# Antibody Fv design against Rickettsia conorii RC1301

The target was RC1301, a small UPF0235 family protein from Rickettsia conorii. The site lay across its beta strands and adjoining loops, mainly N6 to L15, N37 to P39, and E74 to T80.

Target sequence: MDKFYNYNSSSHQALLSFKVKPNSKQNLISNFVIINNIPYLKLSIKAIPEQGKANEEIINYLAKEWKLSRSNIEIIKGHTHSLKTILIKNINEDYLNLIINSYIK

Starting Fv: VH: EVQLVQSGAEVKKPGASVKVSCKASGYTFTDYILHWVRQAPGQGLEWIGYINPYSGKPTYRRKFQGRVTMTADTSTSTVYMELSSLRSEDTAVYYCARLDPPGPGPPEDYWGQGTLVTVSS VL: DVQVTQSPSSLSASVGDRVTITCRSSQSVKSYFGLDALSWYLHKPGKAPQLLIYETSNRASGVPDRFSGSGSGTDFTLTISSLQPEDFATYYCQQDDFLRLTFGQGTKVEIK

A model of the two together, with the target as the first chain:
């Protein structure tokens, strides 16, 4: 049972781990990287890591790319670090699984 | 060297409000959420909610919705929990805690020393 | 909302006894590795709660081998294989439902 995210089917919520590279040429989710046996979804963000600009752009990018409401996306750990934990509310598991599988190589 | 230091004990009358503070040190304040948990005499631990000090956004247990307000002051690395319309059953020791979410590796748990709030006529 | 029920609410035991405490949740909550996100805490008067077990069976740093956790799905057990004088305390199971915490009502372990 290899999962790339935690999902709660009762509350329709997910926890995901991201490795973020700010100050990049484009906003892009590429693939997973394994750090200490934990899969992190790699995310490049154009914004500089200044005054929360990168964090705001992460939320906006995920909302647009995954067709989610911004109010359902919360960074809960690592706002000032490249390794971030993100809570996503109100997401269907089959939909999320389809999205995540598109990043598996 | 992570520390959570809470304000001192309080005695309140029914109907009043109490505001408990929790000052964090030894880590980057905005990188972690903070929980509030209480224990009434002879009772178990009861989760109240958490605050995300980066956004200032709280999440409350439904039981406390409408009576609790949590805030964060990033300039002093301090979170506050205010409970209004106090009743005798709100007498408890109130804890702030930095508790890791479900995720990789051994979690790190840090608890404040607790703040006794007594509500008596 | 996750509901968590502990059994028993209290027990009396002697030093050296084997103690078993059970915890039942209304729903399963999994971690990244498919393990149940169920923790056990020890709480003594005048002190903050102390994490003993996380993810059902993993001992927190510095926790003695006499503490073990087991279970899956919605049914969990904390076992103290040989009770020591410092183990008289109240024990809580706790489920972390994506930052919404639920504690069991506690099990007070008292000296016989």
């Amino acid at each position: 049972m290899d999962k790339f995210y935690n999902y709660n089917s009762s509350s329709h919520q997910a926890l995901l781990s991201f490795k973020v590279k700010p100050n990049s040429k484009q906003n892009l989710i590429s693939n997973f990287v394994i750090i200490n046996n934990i899969p992190y979804l790699k995310l490049s963000i154009k914004a500089i890591p200044e005054q929360g600009k990168a964090n705001e752009e992460i939320i906006n990018y995920l909302a647009k790319e995954w067709k989610l409401s911004r109010s359902n996306i919360e960074i809960i750990k690592g706002h000032t670090h490249s390794l971030k934990t993100i809570l996503i509310k109100n997401i269907n598991e089959d939909y999320l699984n389809l999205i995540i599988n598109s990043y598996i190589k | 060297e992570v520390q959570l230091v809470q304000s001192g004990a309080e005695v309140k009358k029914p109907g009043a409000s109490v505001k408990v503070s929790c000052k964090a040190s030894g880590y980057t304040f905005t990188d972690y959420i903070l929980h509030w948990v209480r224990q009434a005499p002879g009772q178990g631990l009861e989760w109240i909610g958490y605050i995300n000090p980066y956004s200032g956004k709280p999440t409350y247990r439904r039981k406390f919705q409408g009576r609790v307000t949590m805030t964060a002051d990033t300039s002093t690395s301090t979170v506050y929990m205010e409970l209004s319309s106090l009743r005798s059953e709100d007498t408890a020791v109130y804890y702030c805690a930095r508790l890791d979410p479900p995720g990789p590796g051994p979690p790190e748990d840090y608890w404040g020393q607790g703040t006794l709030v007594t509500v008596s006529s | 909302d996750v509901q968590v029920t502990q059994s028993p609410s209290s027990l009396s035991a002697s030093v050296g006894d084997r103690v078993t405490i059970t915890c039942r949740s209304s729903q399963s909550v999994k971690s990244y590795f498919g393990l149940d996100a169920l923790s056990w805490y020890l709480h003594k008067p005048g002190k903050a709660p102390q994490l003993l077990i996380y993810e059902t069976s993993n001992r927190a740093s510095g926790v003695p081998d006499r503490f073990s956790g087991s279970g899956s799905g919605t049914d969990f057990t904390l076992t103290i294989s040989s009770l020591q004088p410092e183990d008289f305390a109240t024990y809580y199971c706790q489920q972390d439902d994506f930052l919404r915490l639920t504690f069991g009502q506690g099990t007070k372990v008292e000296i016989k």

Numbering is sequential along each chain. Antibody residues are marked heavy or light, and unmarked residues belong to the target. All structures and binding effects were computed, so they are plausible estimates rather than measurements.

Initially, heavy D31 hydrogen-bonded to the G78 to T80 loop, heavy N52 to E74, and heavy D100 formed a salt bridge with K77. Heavy I33, heavy P101 and light L99 surrounded I76, while light F98 lay across the N-terminal strands. Each step mutated the best design so far, called the template.

## The light-chain rim and the E74 to H79 edge

In step 1, heavy L99->I, light F33->N and light L35->F rendered the binder neither more nor less potent in the prediction. Heavy 99 and light 35 made no lasting contact before or after, and light 33 went from grazing N37 to grazing M1 and D2. The starting Fv remained the template.

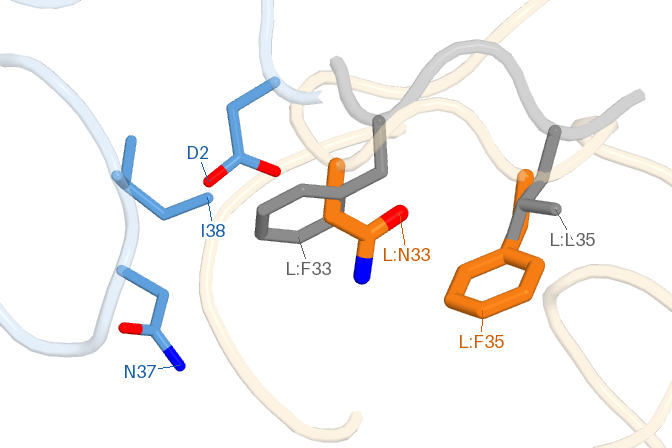
Light F33->N and light L35->F near D2, N37 and I38, with old side chains gray, new ones orange and target residues blue. Here and below, any dashes link polar atoms that lie close in one sampled model; a bond that most other predictions lack is treated as absent in the text.

Taken together, heavy Y32->H and light S31->E in step 2 appeared to disfavor predicted binding slightly. The tyrosine had rested against K77, which the smaller histidine hardly reached, and light 31 stayed marginal to N6. Heavy I33 also left I76 and heavy Y50 lost its bond to E74, suggesting a looser hold on this strand.

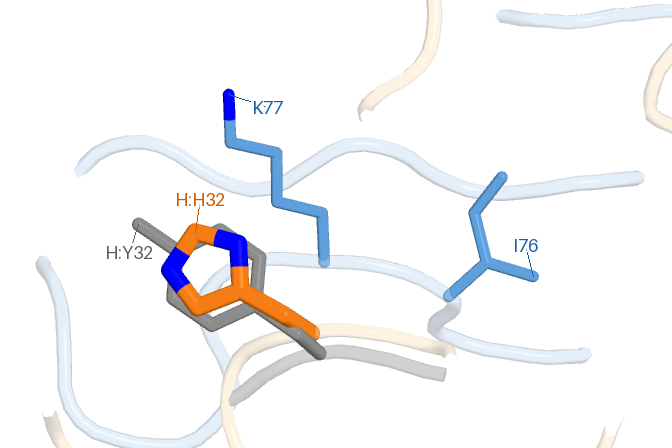
Heavy Y32->H beside I76 and K77.

Upon heavy Y50->R, heavy N52->T and heavy Y54->S in step 3, the modelled complex formed less readily. The arginine turned a hydrogen bond with E74 into a salt bridge. However, threonine lacked the asparagine's bond to the I75 backbone, serine reached H79 but no longer N55, and heavy D100 lost its bridge to K77. These losses apparently outweighed the new charge pair.

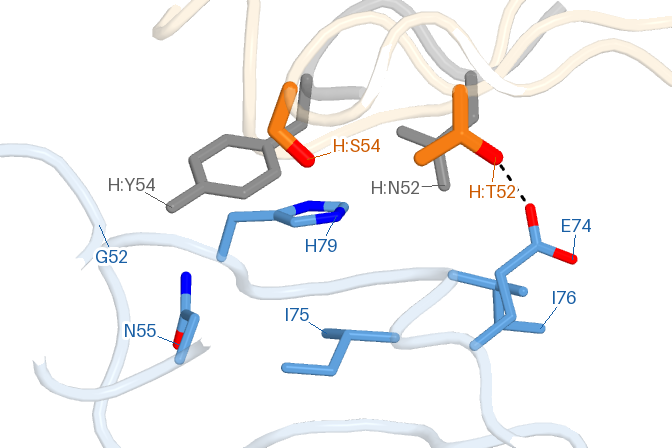
Heavy N52->T and heavy Y54->S with N55, E74, I75 and H79.

Owing to heavy Y54->S and light G34->Y in step 4, the predicted complex weakened. Serine again gave up N55, and heavy T30 lost its backbone bond to H79. The new tyrosine reached D2 and K3, where glycine had made no contact. The shared mutation in steps 3 and 4 suggested that heavy 54 preferred its large ring, though neither isolated it.

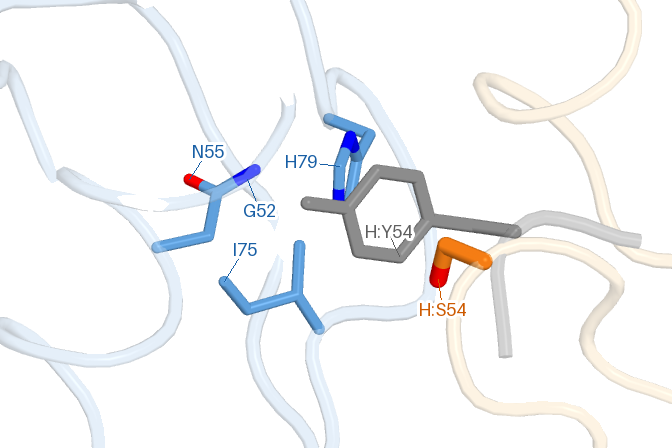
Heavy Y54->S with G52, N55, I75 and H79.

When heavy Y32->A and light K30->Q were introduced in step 5, computed binding was essentially unchanged. Alanine gave up K77, while glutamine settled against N8, where lysine had only brushed N6. The pose shifted, exchanging contacts around G78 and H79, so the ring at heavy 32 seemed dispensable. The template was still the starting Fv.

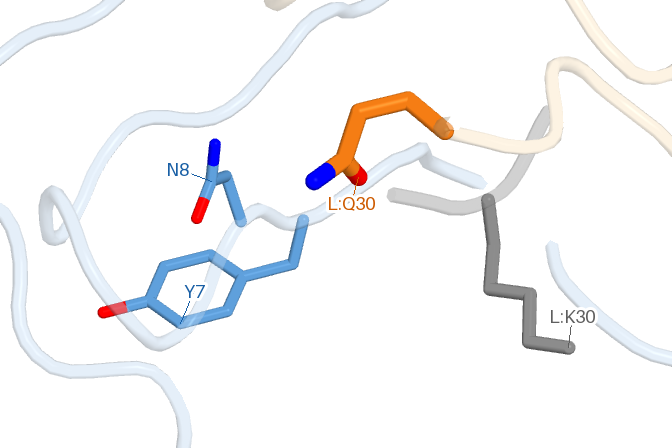
Light K30->Q beside Y7 and N8.

## Around K77 and I38

In step 6, heavy Y32->A, heavy P101->R and light F33->N rendered the binder far less potent in the prediction. No reliable pose emerged, so contacts could not explain this. The alanine and asparagine had each been tolerated earlier, which cast suspicion on the arginine. It replaced a rigid proline that had covered I76 and probably put positive charge near K77.

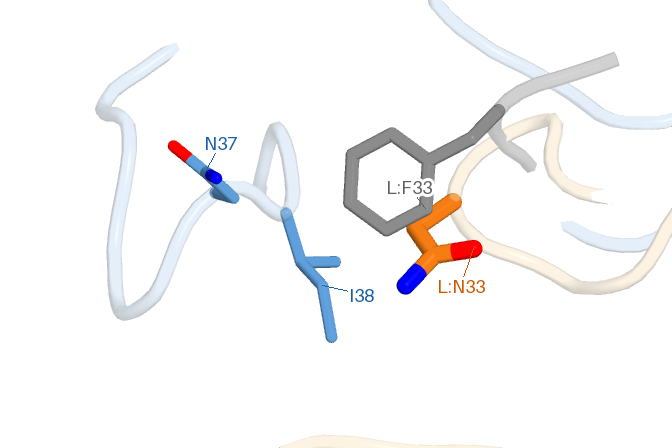
Light F33->N near N37 and I38.

Taken as a pair, heavy G103->E and light F33->Y in step 7 appeared to favor predicted binding greatly, and this design became the template. Glycine had made no stable contact, whereas glutamate leaned on I38 and joined heavy D100 in pairing with the charge of K77. Phenylalanine had only skimmed N37, but tyrosine lay against N6, I38 and P39 and hydrogen-bonded to N6 through both backbone and side chain. A ring with a polar tip plausibly suited that mixed surface, although the credit could not be divided between the mutations.

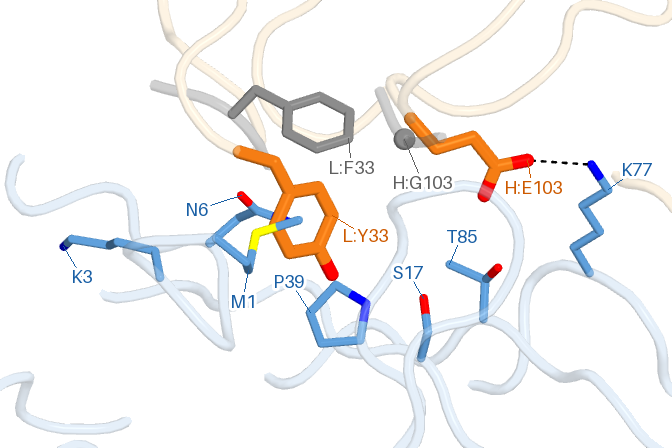
Light F33->Y and heavy G103->E with N6, S17, P39 and K77.

Upon heavy Y32->K and light Y33->N in step 8, the modelled complex formed far less readily. Lysine placed a like charge beside K77, and heavy D100 lost its salt bridge. Asparagine kept none of the tyrosine's contacts with N6, I38 and P39. It had probably been harmless in step 1 because light 33 then had little to lose.

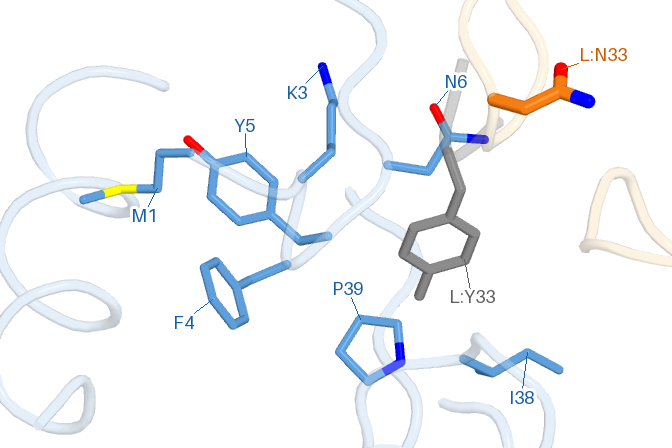
Light Y33->N with Y5, N6, I38 and P39.

Owing to heavy Y32->H and light S31->E in step 9, the predicted complex strengthened slightly, and both entered the template. This time histidine stayed against K77, and heavy D100 drew closer to that lysine. Light 31 still only brushed N6. The same pair had been slightly unfavorable in step 2, so its small effect seemed to depend on the surrounding residues.

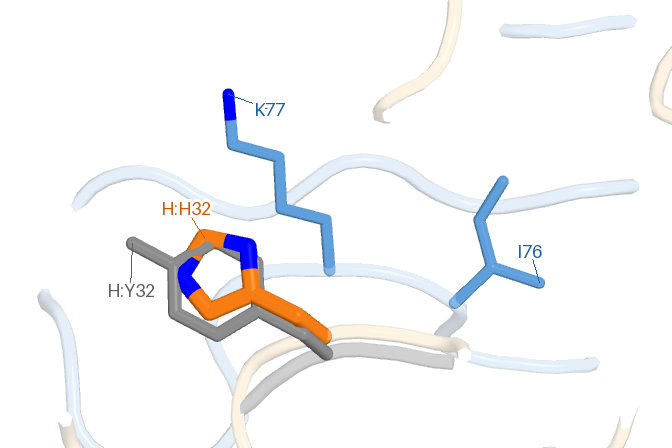
Heavy Y32->H next to I76 and K77.

When heavy F29->L and light T56->A were introduced in step 10, computed binding was left about the same. Neither position engaged the target before or after. Small gains around H79 and H81 came with losses at T80 and I38, and the template was kept.

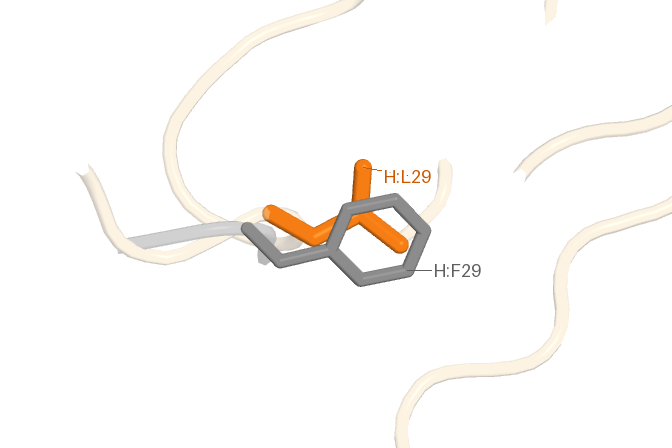
Heavy F29->L, with no target residue close enough to draw.

In step 11, heavy D31->T, heavy E103->F and heavy P104->L rendered the binder far less potent in the model. The hydrogen bonds to the G78 to T80 loop, the glutamate's bridge to K77 and the proline's contact with N37 and I38 all disappeared. The Fv adopted a different pose, with the phenylalanine against target Y95, L98 and I99. That hydrophobic patch apparently could not replace the polar anchors.

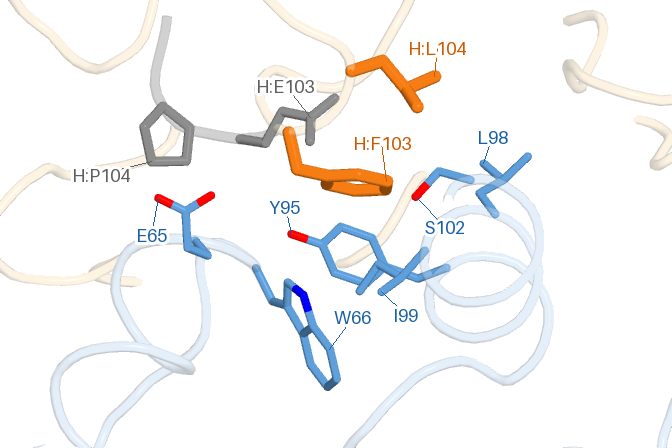
Heavy E103->F and heavy P104->L near target Y95, L98, I99 and S102, with the old binder laid onto the new pose.

## The N-terminal strands and the neighboring heavy-chain contacts

Taken together, heavy P101->Q and light Y32->L in step 12 appeared to disfavor predicted binding strongly. Glutamine traded the proline's cover of I76 for a backbone hydrogen bond to K77, and heavy D100 lost its salt bridge. Leucine kept N6 but missed L15, which tyrosine had reached. Together with step 6, this suggested that the proline held CDR-H3 in shape.

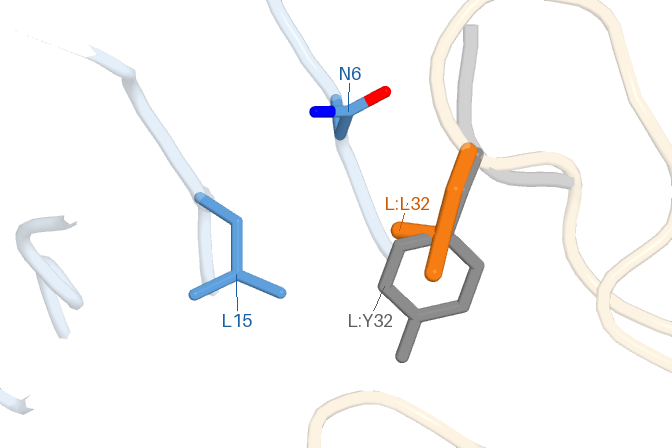
Light Y32->L with N6 and L15.

Upon light E31->S, light Y33->F and light D36->N in step 13, the modelled complex formed slightly less readily. Phenylalanine preserved the contacts with N6, I38 and P39 but lacked the hydroxyl that by now bonded to S17. Light 31 remained peripheral and light 36 out of contact, so the missing bond plausibly explained a small cost.

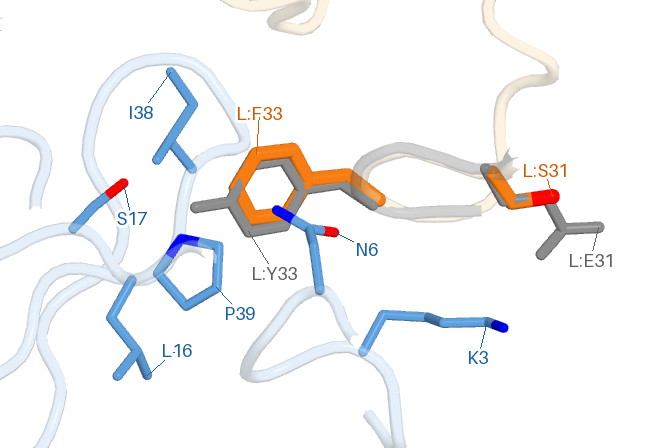
Light Y33->F and light E31->S with N6, S17, I38 and P39.

Owing to heavy E103->G and light Y33->L in step 14, the predicted complex weakened greatly. Glycine surrendered both I38 and the bridge to K77. Leucine lost S17 but kept I38, P39 and the backbone bond to N6. Since losing S17 had cost little in step 13, the glutamate was the likelier cause, though the aromatic ring may also have mattered.

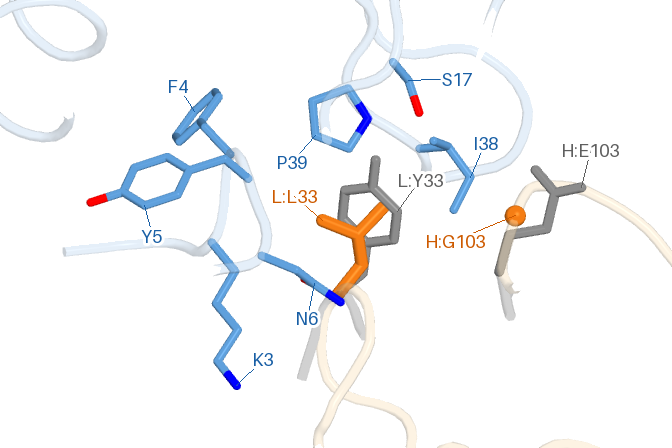
Light Y33->L and heavy E103->G with N6, S17, I38 and P39.

When heavy T28->N and heavy N52->K were introduced in step 15, computed binding was weakened. Heavy 28 switched from resting on T80 to hydrogen-bonding with it. Lysine formed a salt bridge with E74 but dropped the bond to the I75 backbone, and heavy P101 left I76. As in step 3, a charge pair at E74 seemed a poor exchange for the asparagine's fit.

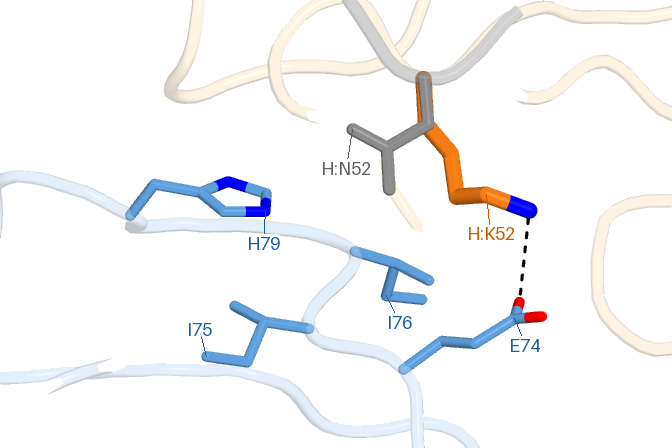
Heavy N52->K with E74, I75, I76 and H79.

In step 16, heavy L34->M, light K30->Q and light D97->N rendered the binder slightly more potent in the prediction, and all were carried forward. Lysine had merely rested on N8, whereas glutamine hydrogen-bonded to N8 and the Y7 backbone. Light 97 kept its bond to N8, and heavy 34 stayed out of contact. Neutral amides, which both donate and accept hydrogen bonds, plausibly suited this uncharged polar edge.

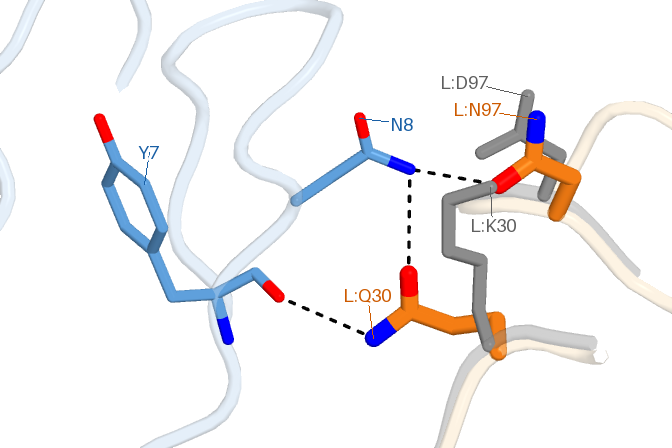
Light K30->Q and light D97->N beside Y7 and N8.

Taken as a pair, heavy D100->Q and light Y32->T in step 17 appeared to disfavor predicted binding sharply. Uncharged glutamine lost the salt bridge and scarcely reached K77. Threonine gained a hydrogen bond to N6 but lost L15, while light Y33 lost its backbone bond to N6. Step 12 had likewise lost the K77 bridge and the L15 contact together, so their shares remained unresolved.

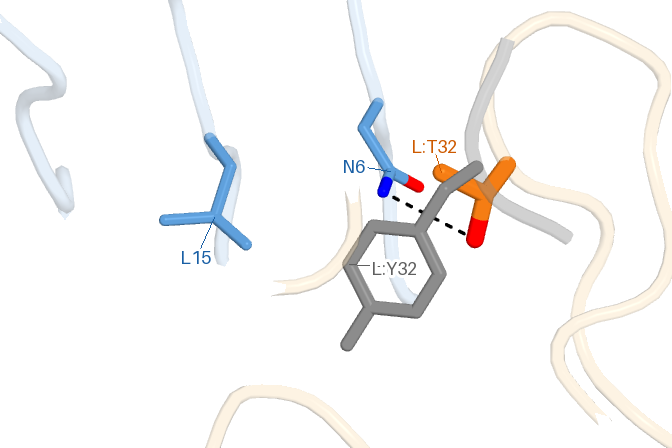
Light Y32->T with N6 and L15.

## The whole interface

The best design came from step 16 and was predicted to bind far better than the start, with a confidently modelled interface. It carried heavy Y32->H, heavy L34->M, heavy G103->E, light K30->Q, light S31->E, light F33->Y and light D97->N.

Final Fv: VH: EVQLVQSGAEVKKPGASVKVSCKASGYTFTDHIMHWVRQAPGQGLEWIGYINPYSGKPTYRRKFQGRVTMTADTSTSTVYMELSSLRSEDTAVYYCARLDPPEPGPPEDYWGQGTLVTVSS VL: DVQVTQSPSSLSASVGDRVTITCRSSQSVQEYYGLDALSWYLHKPGKAPQLLIYETSNRASGVPDRFSGSGSGTDFTLTISSLQPEDFATYYCQQDNFLRLTFGQGTKVEIK

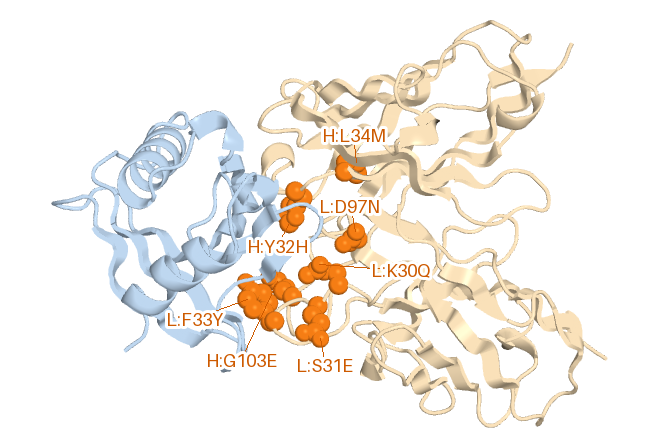
The final complex, with the target pale blue, the binder pale orange and side chains that differ from the start as orange spheres.

Although no mutation was tested alone, the predictions favored acidic residues at heavy 100 and heavy 103 around K77, with proline at heavy 101 over I76. They favored tyrosines at light 32, reaching L15, and at light 33, spanning N6, S17 and P39. Along the heavy-chain edge, they favored aspartate at heavy 31 for the G78 to T80 loop, asparagine at heavy 52 for E74 and I75, and a large ring at heavy 54. Amides at light 30 and light 97 near N8 were mildly preferred, and light F98 provided broad aromatic contact but was never varied. The predictions argued against positive charge near K77, smaller side chains at light 32, hydrophobic replacements for the acidic anchors, and salt bridges to E74 gained at the expense of the I75 backbone bond.